The target is a type II toxin-antitoxin system RelE/ParE family toxin from Runella.

Target sequence: MAKARLTKEAREDLENIFFELSEYSDAYAKDWTDDFFHQMELLEKFPHLGKIVAKMQMKSLREILVGKYNVTYAVSEEDILVLAIRHSSLK

Starting nanobody, numbered sequentially along the chain: DVQLVESGGGVVQPGGSLRLSCVASGYPLSRFLVGWYRQAPGKEREKVAHILSSGSAYYADSAKGRFTISRDESKNTVYLQMNSLRPEDTAAYYCRANLRSTAETYWGQGTLVTVSS

Computed backbone of the complex, before any changes:
Amino acid sequence: MAKARLTKEAREDLENIFFELSEYSDAYAKDWTDDFFHQMELLEKFPHLGKIVAKMQMKSLREILVGKYNVTYAVSEEDILVLAIRHSSLK
Amino acid sequence: DVQLVESGGGVVQPGGSLRLSCVASGYPLSRFLVGWYRQAPGKEREKVAHILSSGSAYYADSAKGRFTISRDESKNTVYLQMNSLRPEDTAAYYCRANLRSTAETYWGQGTLVTVSS
């Protein structure tokens, strides 16, 4: 079973998102965060679910959408590393 | 029960400095995401700065280069150091703390900053 981990940048992205969402609504911030971690559990079972963004020899860069946020992660031998979490309209 | 008390506001001339303090009681401040906000008369409240659990700090454009947010865990206090103050910085300043584990938000009652020539 794959293990999902976050880089320092992705952890800070997560905290920034939570802080911003909770300014609007504590309930919404909680719901979004619960959904995010639920999606991480899903990725641990199915690491290749996300859309391919880039593919190299033994790993792929993939994205999933959680609410309006793109979660970019790398998959290597079923290890999952979340690299960034960015609002989809800020690309 | 968590309480936040701001202090350090006052009247200062343009170009002056003030340091605001936000003292938390009832829970360790290290468990919160903390930010400073301000509201000028007739304006909407706006974020000035916030500090993450890692210690990384983020600033509104109006505050960059002049304001510094910091945390002293031994005093359960978050500071906002305000330098090069301008009349447009005149506002009530509020501390906001958000406990991520419970999704609870706490606000202080505010401290007034007046910058006048």

All structures and outcomes here are computed, not measured.

We begin with Leu52→Ile + Thr105→Asp. In CDR2, Leu52 packs against target Glu12, Glu15 and Asn16, while Thr105 in CDR3 hydrogen-bonds to target Asp26. This variant is probably a far worse binder. No reliable pose emerges, though an aspartate beside target Asp26 could well be repelled.

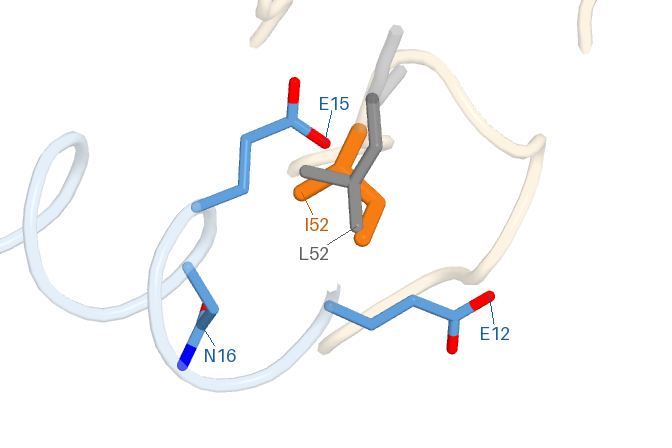
Leu52→Ile near target Glu12, Glu15 and Asn16, with the old side chain gray, the new one orange and target residues blue. Each close-up shows one of several predicted models, with close polar atoms joined by dashes; the text follows the consensus of the predictions, so the two can differ.

Leu52→Asn + Arg100→His changes the same leucine, along with a CDR3 arginine lying against target Phe18. Predicted affinity is much lower than that of the starting design, still the current lead. Again the binder cannot be placed with confidence. Both failures replace Leu52, suggesting that its shape matters, but neither isolates it.

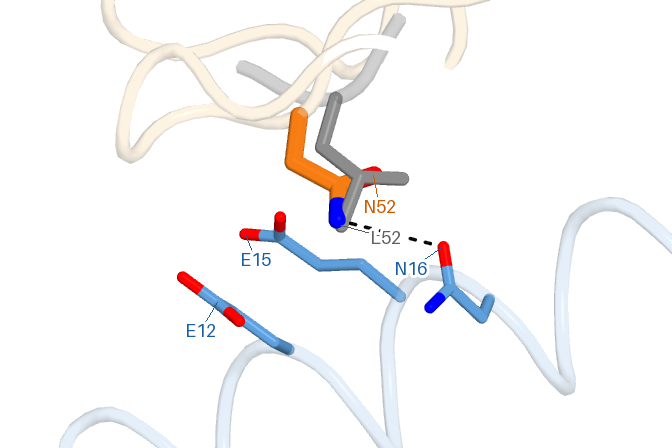
Leu52→Asn near target Glu12, Glu15 and Asn16.

Next comes Arg100→Phe + Ser101→Met, replacing that arginine and a neighbor with no lasting target contact. Modelled binding is better, and this becomes the current lead. Phe100 covers target Leu14, Glu15 and Phe18, and Met101 reaches target Thr33 and Phe37. The pair seems to fill a largely hydrophobic patch that the polar originals underused.

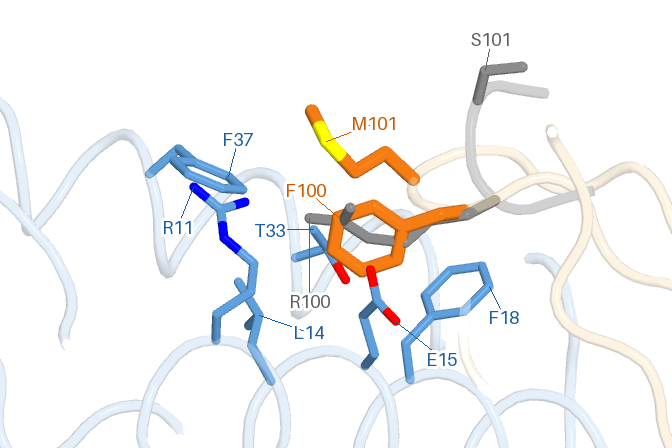
Arg100→Phe + Ser101→Met with target Leu14, Glu15, Phe18, Thr33 and Phe37.

In Pro28→Thr + Asn98→Phe, the CDR1 proline makes no steady contact, while Asn98 in CDR3 touches target Phe19 and hydrogen-bonds to target Ser22. With these swaps, the target is expected to find the binder a much looser partner. Thr28 stays clear, and Phe98 meets target Phe18 and Phe19, but binder Arg96 loses hold of target Phe19 and binder Tyr37 loses its hydrogen bond to target Glu23. In these surroundings, the ring may crowd its neighbors.

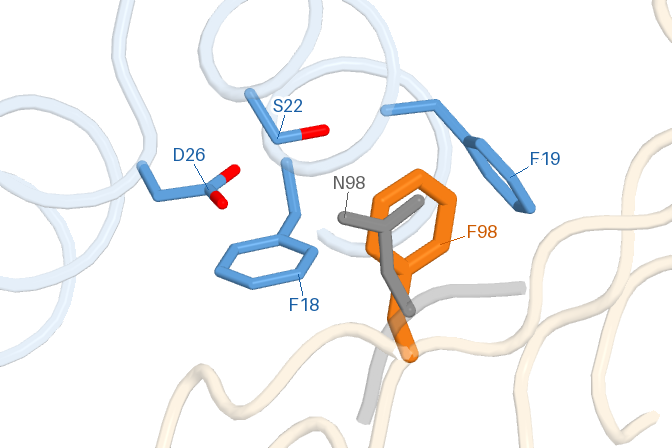
Asn98→Phe with target Phe18, Phe19, Ser22 and Asp26.

Arg96→Leu + Ala103→Gly alters two CDR3 residues. Arg96 packs on target Phe19, hydrogen-bonds to its backbone and to target Ser22, and forms a salt bridge with target Glu23; Ala103 rests on target Asp26. The variant shows far poorer predicted binding. There is no dependable pose to inspect, but leucine cannot supply any of arginine's polar bonds.

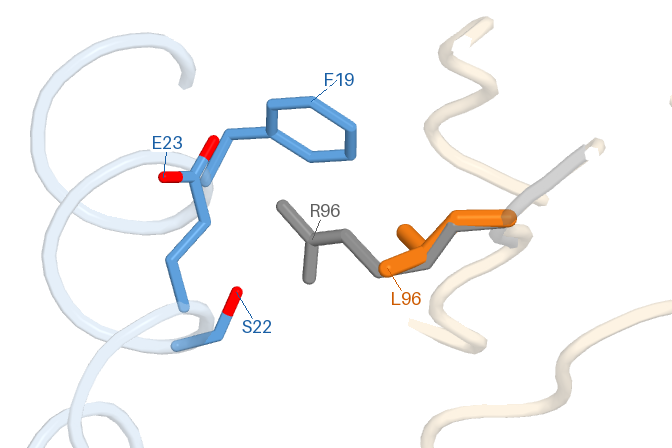
Arg96→Leu, laid onto the earlier design's pose, with target Phe19, Ser22 and Glu23.

Leu33→Ala + Arg96→Leu pairs that arginine swap with trimming a CDR1 leucine that contacts target Glu15 and Phe19. The takeaway is that modelled binding deteriorates. Ala33 and Leu96 each retain only target Phe19. The shared loss of arginine's polar network is a plausible cause in both this step and the previous one.

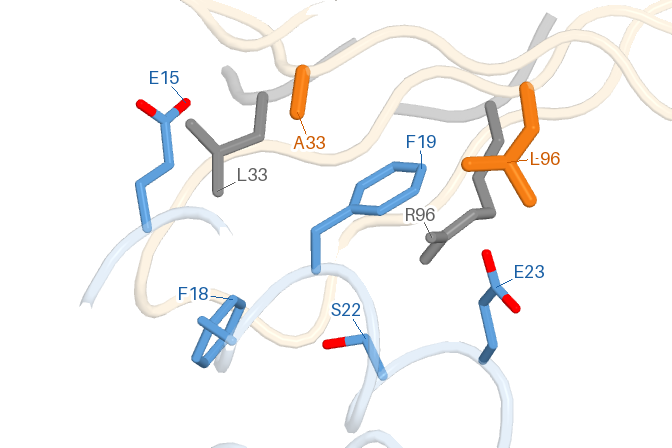
Arg96→Leu + Leu33→Ala with target Glu15, Phe18, Phe19, Ser22 and Glu23.

Now take Ser56→Asn + Phe100→Ala + Thr102→Asp. Ser56 in CDR2 hydrogen-bonds to target Glu12, Phe100 covers target Leu14, Glu15 and Phe18, and Thr102 only grazes the surface. The result is probably a worse binder. Asn56 keeps the hydrogen bond, but Ala100 and Asp102 make no steady contact, and binder Met101 lets go of target Thr33 and Phe37. Uncovering the hydrophobic patch is the likely cost.

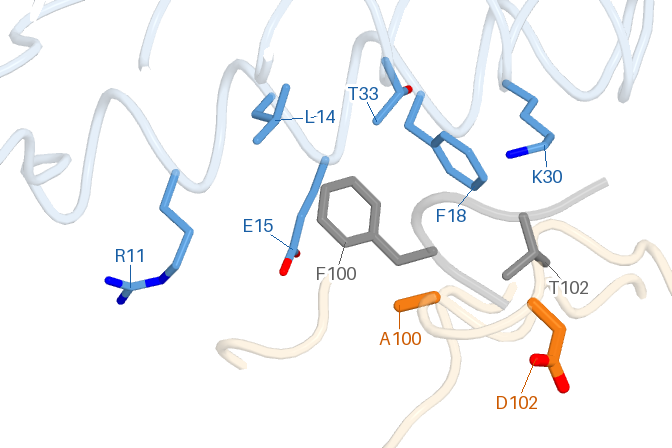
Phe100→Ala + Thr102→Asp with target Arg11, Leu14, Glu15, Phe18, Lys30 and Thr33.

Ser56→Pro + Phe100→Tyr revisits the serine at target Glu12 and the ring over target Leu14, Glu15 and Phe18. Computed affinity is far below the current lead's. Tyr100 keeps the same partners, but Pro56 cannot donate a hydrogen bond, and binder Ser54 and Tyr58 also lose theirs to target Glu12. That points toward a disturbed CDR2, without clearing the tyrosine's added hydroxyl.

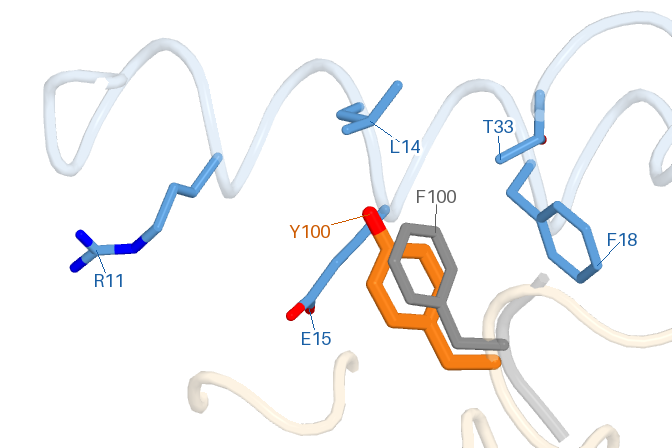
Phe100→Tyr with target Arg11, Leu14, Glu15, Phe18 and Thr33.

In Val34→Leu + Tyr58→Val, the CDR1 valine just brushes target Phe19, while the CDR2 tyrosine hydrogen-bonds to target Glu12 and packs against target Asn16. Predicted binding is worse than the current lead's. Leu34 adds no contact and Val58 hardly reaches target Asn16, so the tyrosine's contacts apparently go uncompensated in this pose.

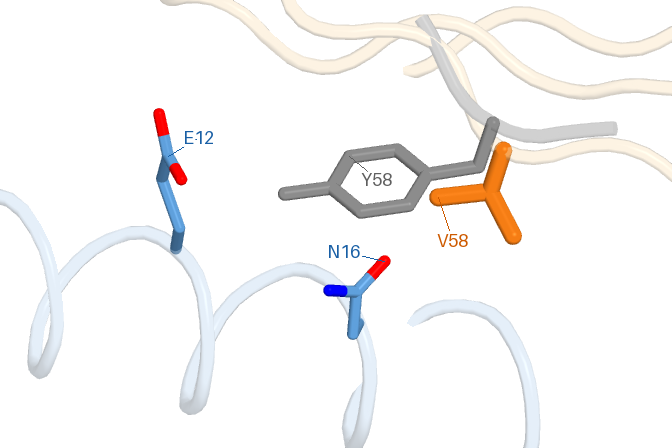
Tyr58→Val with target Glu12 and Asn16.

Leu33→Ala + Asn98→Phe + Ala103→Gly recombines three earlier swaps. The old residues contact target Glu15 and Phe19, Phe19 and Ser22, and Asp26, respectively. The target should, by prediction, find this a tighter partner, and it becomes the current lead. The pose shifts: Phe98 now reaches target Leu14, Glu15, Phe18, Phe19 and Thr33, Ala33 keeps both of leucine's partners, and Gly103 skims target Thr33 and Phe37. Binder Phe100 moves onto target Arg11 and Glu15. Each swap fared badly in other company, so perhaps the smaller residues give the new ring room to settle.

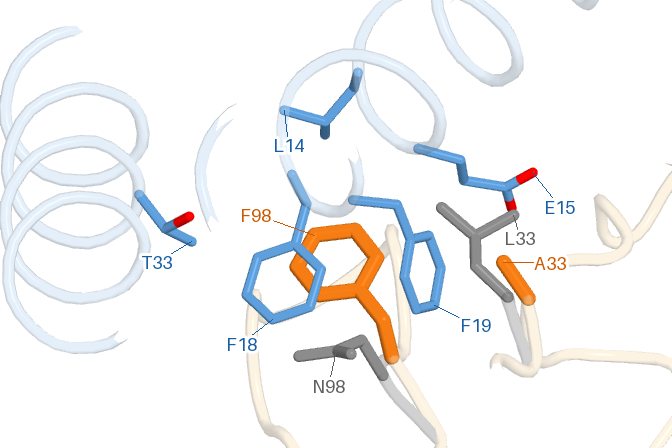
Asn98→Phe + Leu33→Ala, the old binder laid onto the new pose, with target Leu14, Glu15, Phe18, Phe19 and Thr33.

Gly35→Asn + Ser54→Gly changes a CDR1 glycine grazing target Phe19 and a CDR2 serine hydrogen-bonded to target Glu12. The variant shows poorer computed binding. Gly54 has no hydroxyl to offer the glutamate, and Asn35 packs on target Phe19 while framework residues Tyr37 and Lys47 come off it. Either change could be responsible.

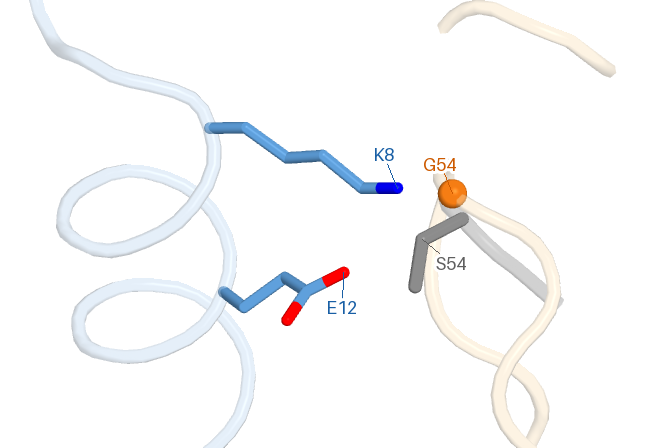
Ser54→Gly with target Lys8 and Glu12.

Phe98→Asn + Phe100→Leu + Met101→Lys replaces the broadly engaged ring at 98, the ring on target Arg11 and Glu15, and a methionine now only brushing target Phe37. Here the prediction is that binding deteriorates sharply. In a shifted pose, Asn98 touches target Phe18 and Phe19 and bonds to target Ser22, Leu100 takes target Leu14, Glu15 and Phe18, and Lys101 finds no steady partner. The regained hydrogen bond seems a poor trade for aromatic packing.

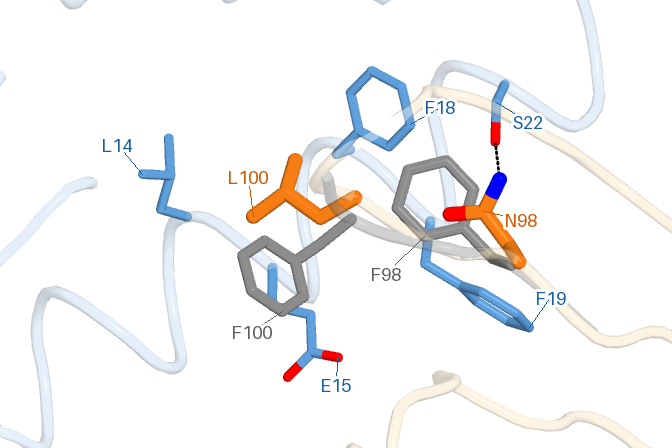
Phe98→Asn + Phe100→Leu, the old binder laid onto the new pose, with target Leu14, Glu15, Phe18, Phe19 and Ser22.

Ala33→Leu + Phe100→Leu enlarges the alanine facing target Glu15 and Phe19 and replaces the ring on target Arg11 and Glu15. This is probably a much worse binder. Leu33 gains no new partners, and Leu100 lies on target Leu14 and Phe18 instead. Leucine again accompanies Phe98 at position 33, as in the fourth step, which fits the crowding idea, though the lost ring at 100 may also count.

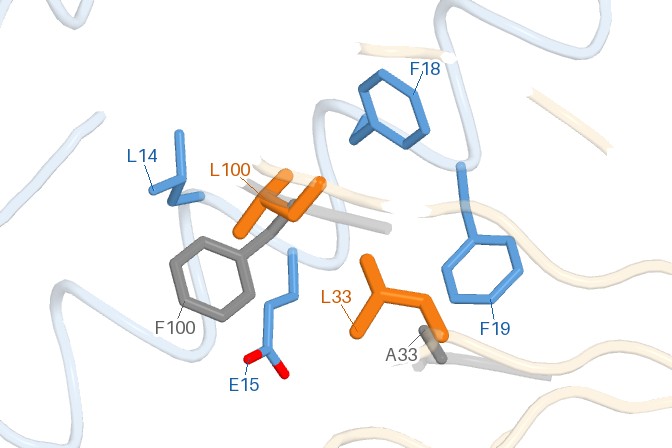
Phe100→Leu + Ala33→Leu, the old binder laid onto the new pose, with target Leu14, Glu15, Phe18 and Phe19.

Gly35→Leu + Tyr58→Ala + Phe100→Leu changes the glycine near target Phe19, a tyrosine now packing only on target Asn16, and the same ring at 100. Expected affinity is far lower than the current lead's. Ala58 loses contact, Leu100 touches target Arg11 and Leu14, and Leu35 takes target Phe19 from binder Tyr37 and Lys47. Leu100 recurs in three large losses, suggesting that hydrophobicity alone cannot replace a flat ring, although it is never tested singly.

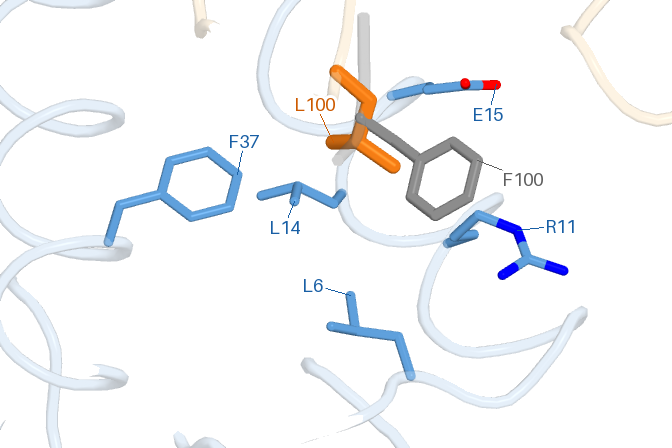
Phe100→Leu with target Leu6, Arg11, Leu14, Glu15 and Phe37.

Phe98→Asn + Phe100→Arg restores the starting residues in place of the two rings, which together span the target from Arg11 to Phe19 and across to Thr33. Modelled binding is far worse than the current lead's. The pose shifts, Asn98 returns to target Phe18, Phe19 and Ser22, and Arg100 makes no steady contact. The rings evidently matter, at least as a pair.

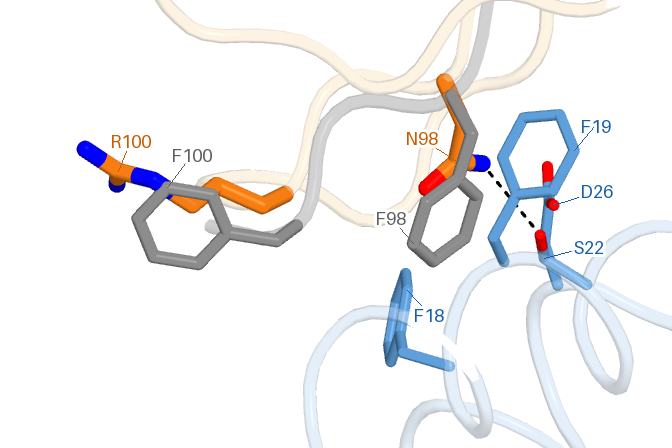
Phe98→Asn + Phe100→Arg, the old binder laid onto the new pose, with target Phe18, Phe19, Ser22 and Asp26.

In Phe32→Val + Tyr58→Ser, the CDR1 phenylalanine has no lasting target contact, and the tyrosine rests on target Asn16. The target is predicted to find this a tighter partner, making it the current lead. Val32 grazes target Glu15, Ser58 makes no steady contact, and binder Leu52 gains target Phe19 as binder Tyr37 and Lys47 leave it. These contacts do not really explain the gain. Tyr58 may simply be more dispensable here, having already lost its bond to target Glu12.

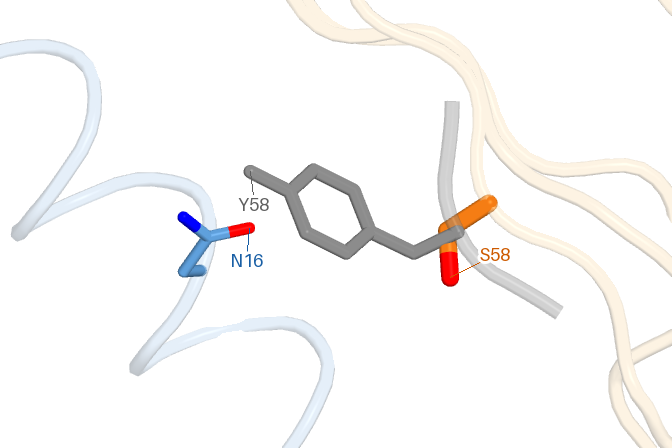
Tyr58→Ser with target Asn16.

That design is the best overall, predicted to bind far better than the start, with a confident interface. It carries Phe32→Val + Leu33→Ala + Tyr58→Ser + Asn98→Phe + Arg100→Phe + Ser101→Met + Ala103→Gly.

Final sequence: DVQLVESGGGVVQPGGSLRLSCVASGYPLSRVAVGWYRQAPGKEREKVAHILSSGSASYADSAKGRFTISRDESKNTVYLQMNSLRPEDTAAYYCRAFLFMTGETYWGQGTLVTVSS

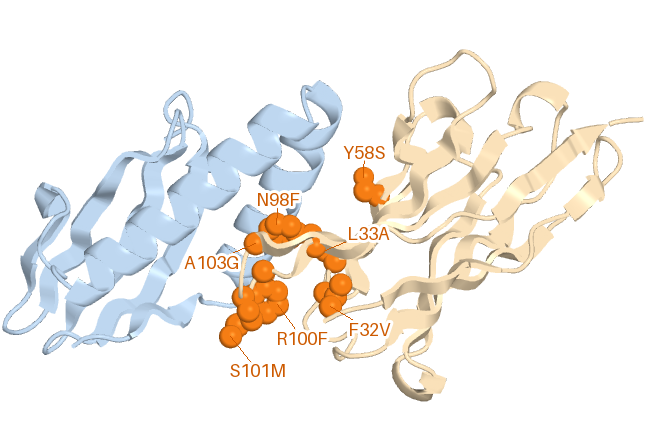
The whole final complex, with the target pale blue, the binder pale orange and side chains that differ from the start as orange spheres.

The predictions favor a binder that covers this target's helical hydrophobic patch and offers polar partners to the acidic residues around it. In CDR3, that means phenylalanine at 98 against target Leu14, Glu15, Phe18 and Thr33, and another at 100 against target Arg11 and Glu15, with small residues at binder positions 33 and 103. In CDR2, Leu52 lies across target Glu12, Glu15, Asn16 and Phe19, while Ser53 and Ser54 hydrogen-bond to target Glu15 and Glu12. Positive charges complete the interface, binder Arg96 pairing with target Asp26 and binder Lys47 with target Glu23.

The predictions disfavor losing either ring, replacing Leu52 or Arg96, enlarging Gly35, putting proline at 56, and placing aspartate at 102 or 105, near target Asp26. Because every step combines swaps, these preferences are inferences, and the favored ring at 98 pays off only in the right company.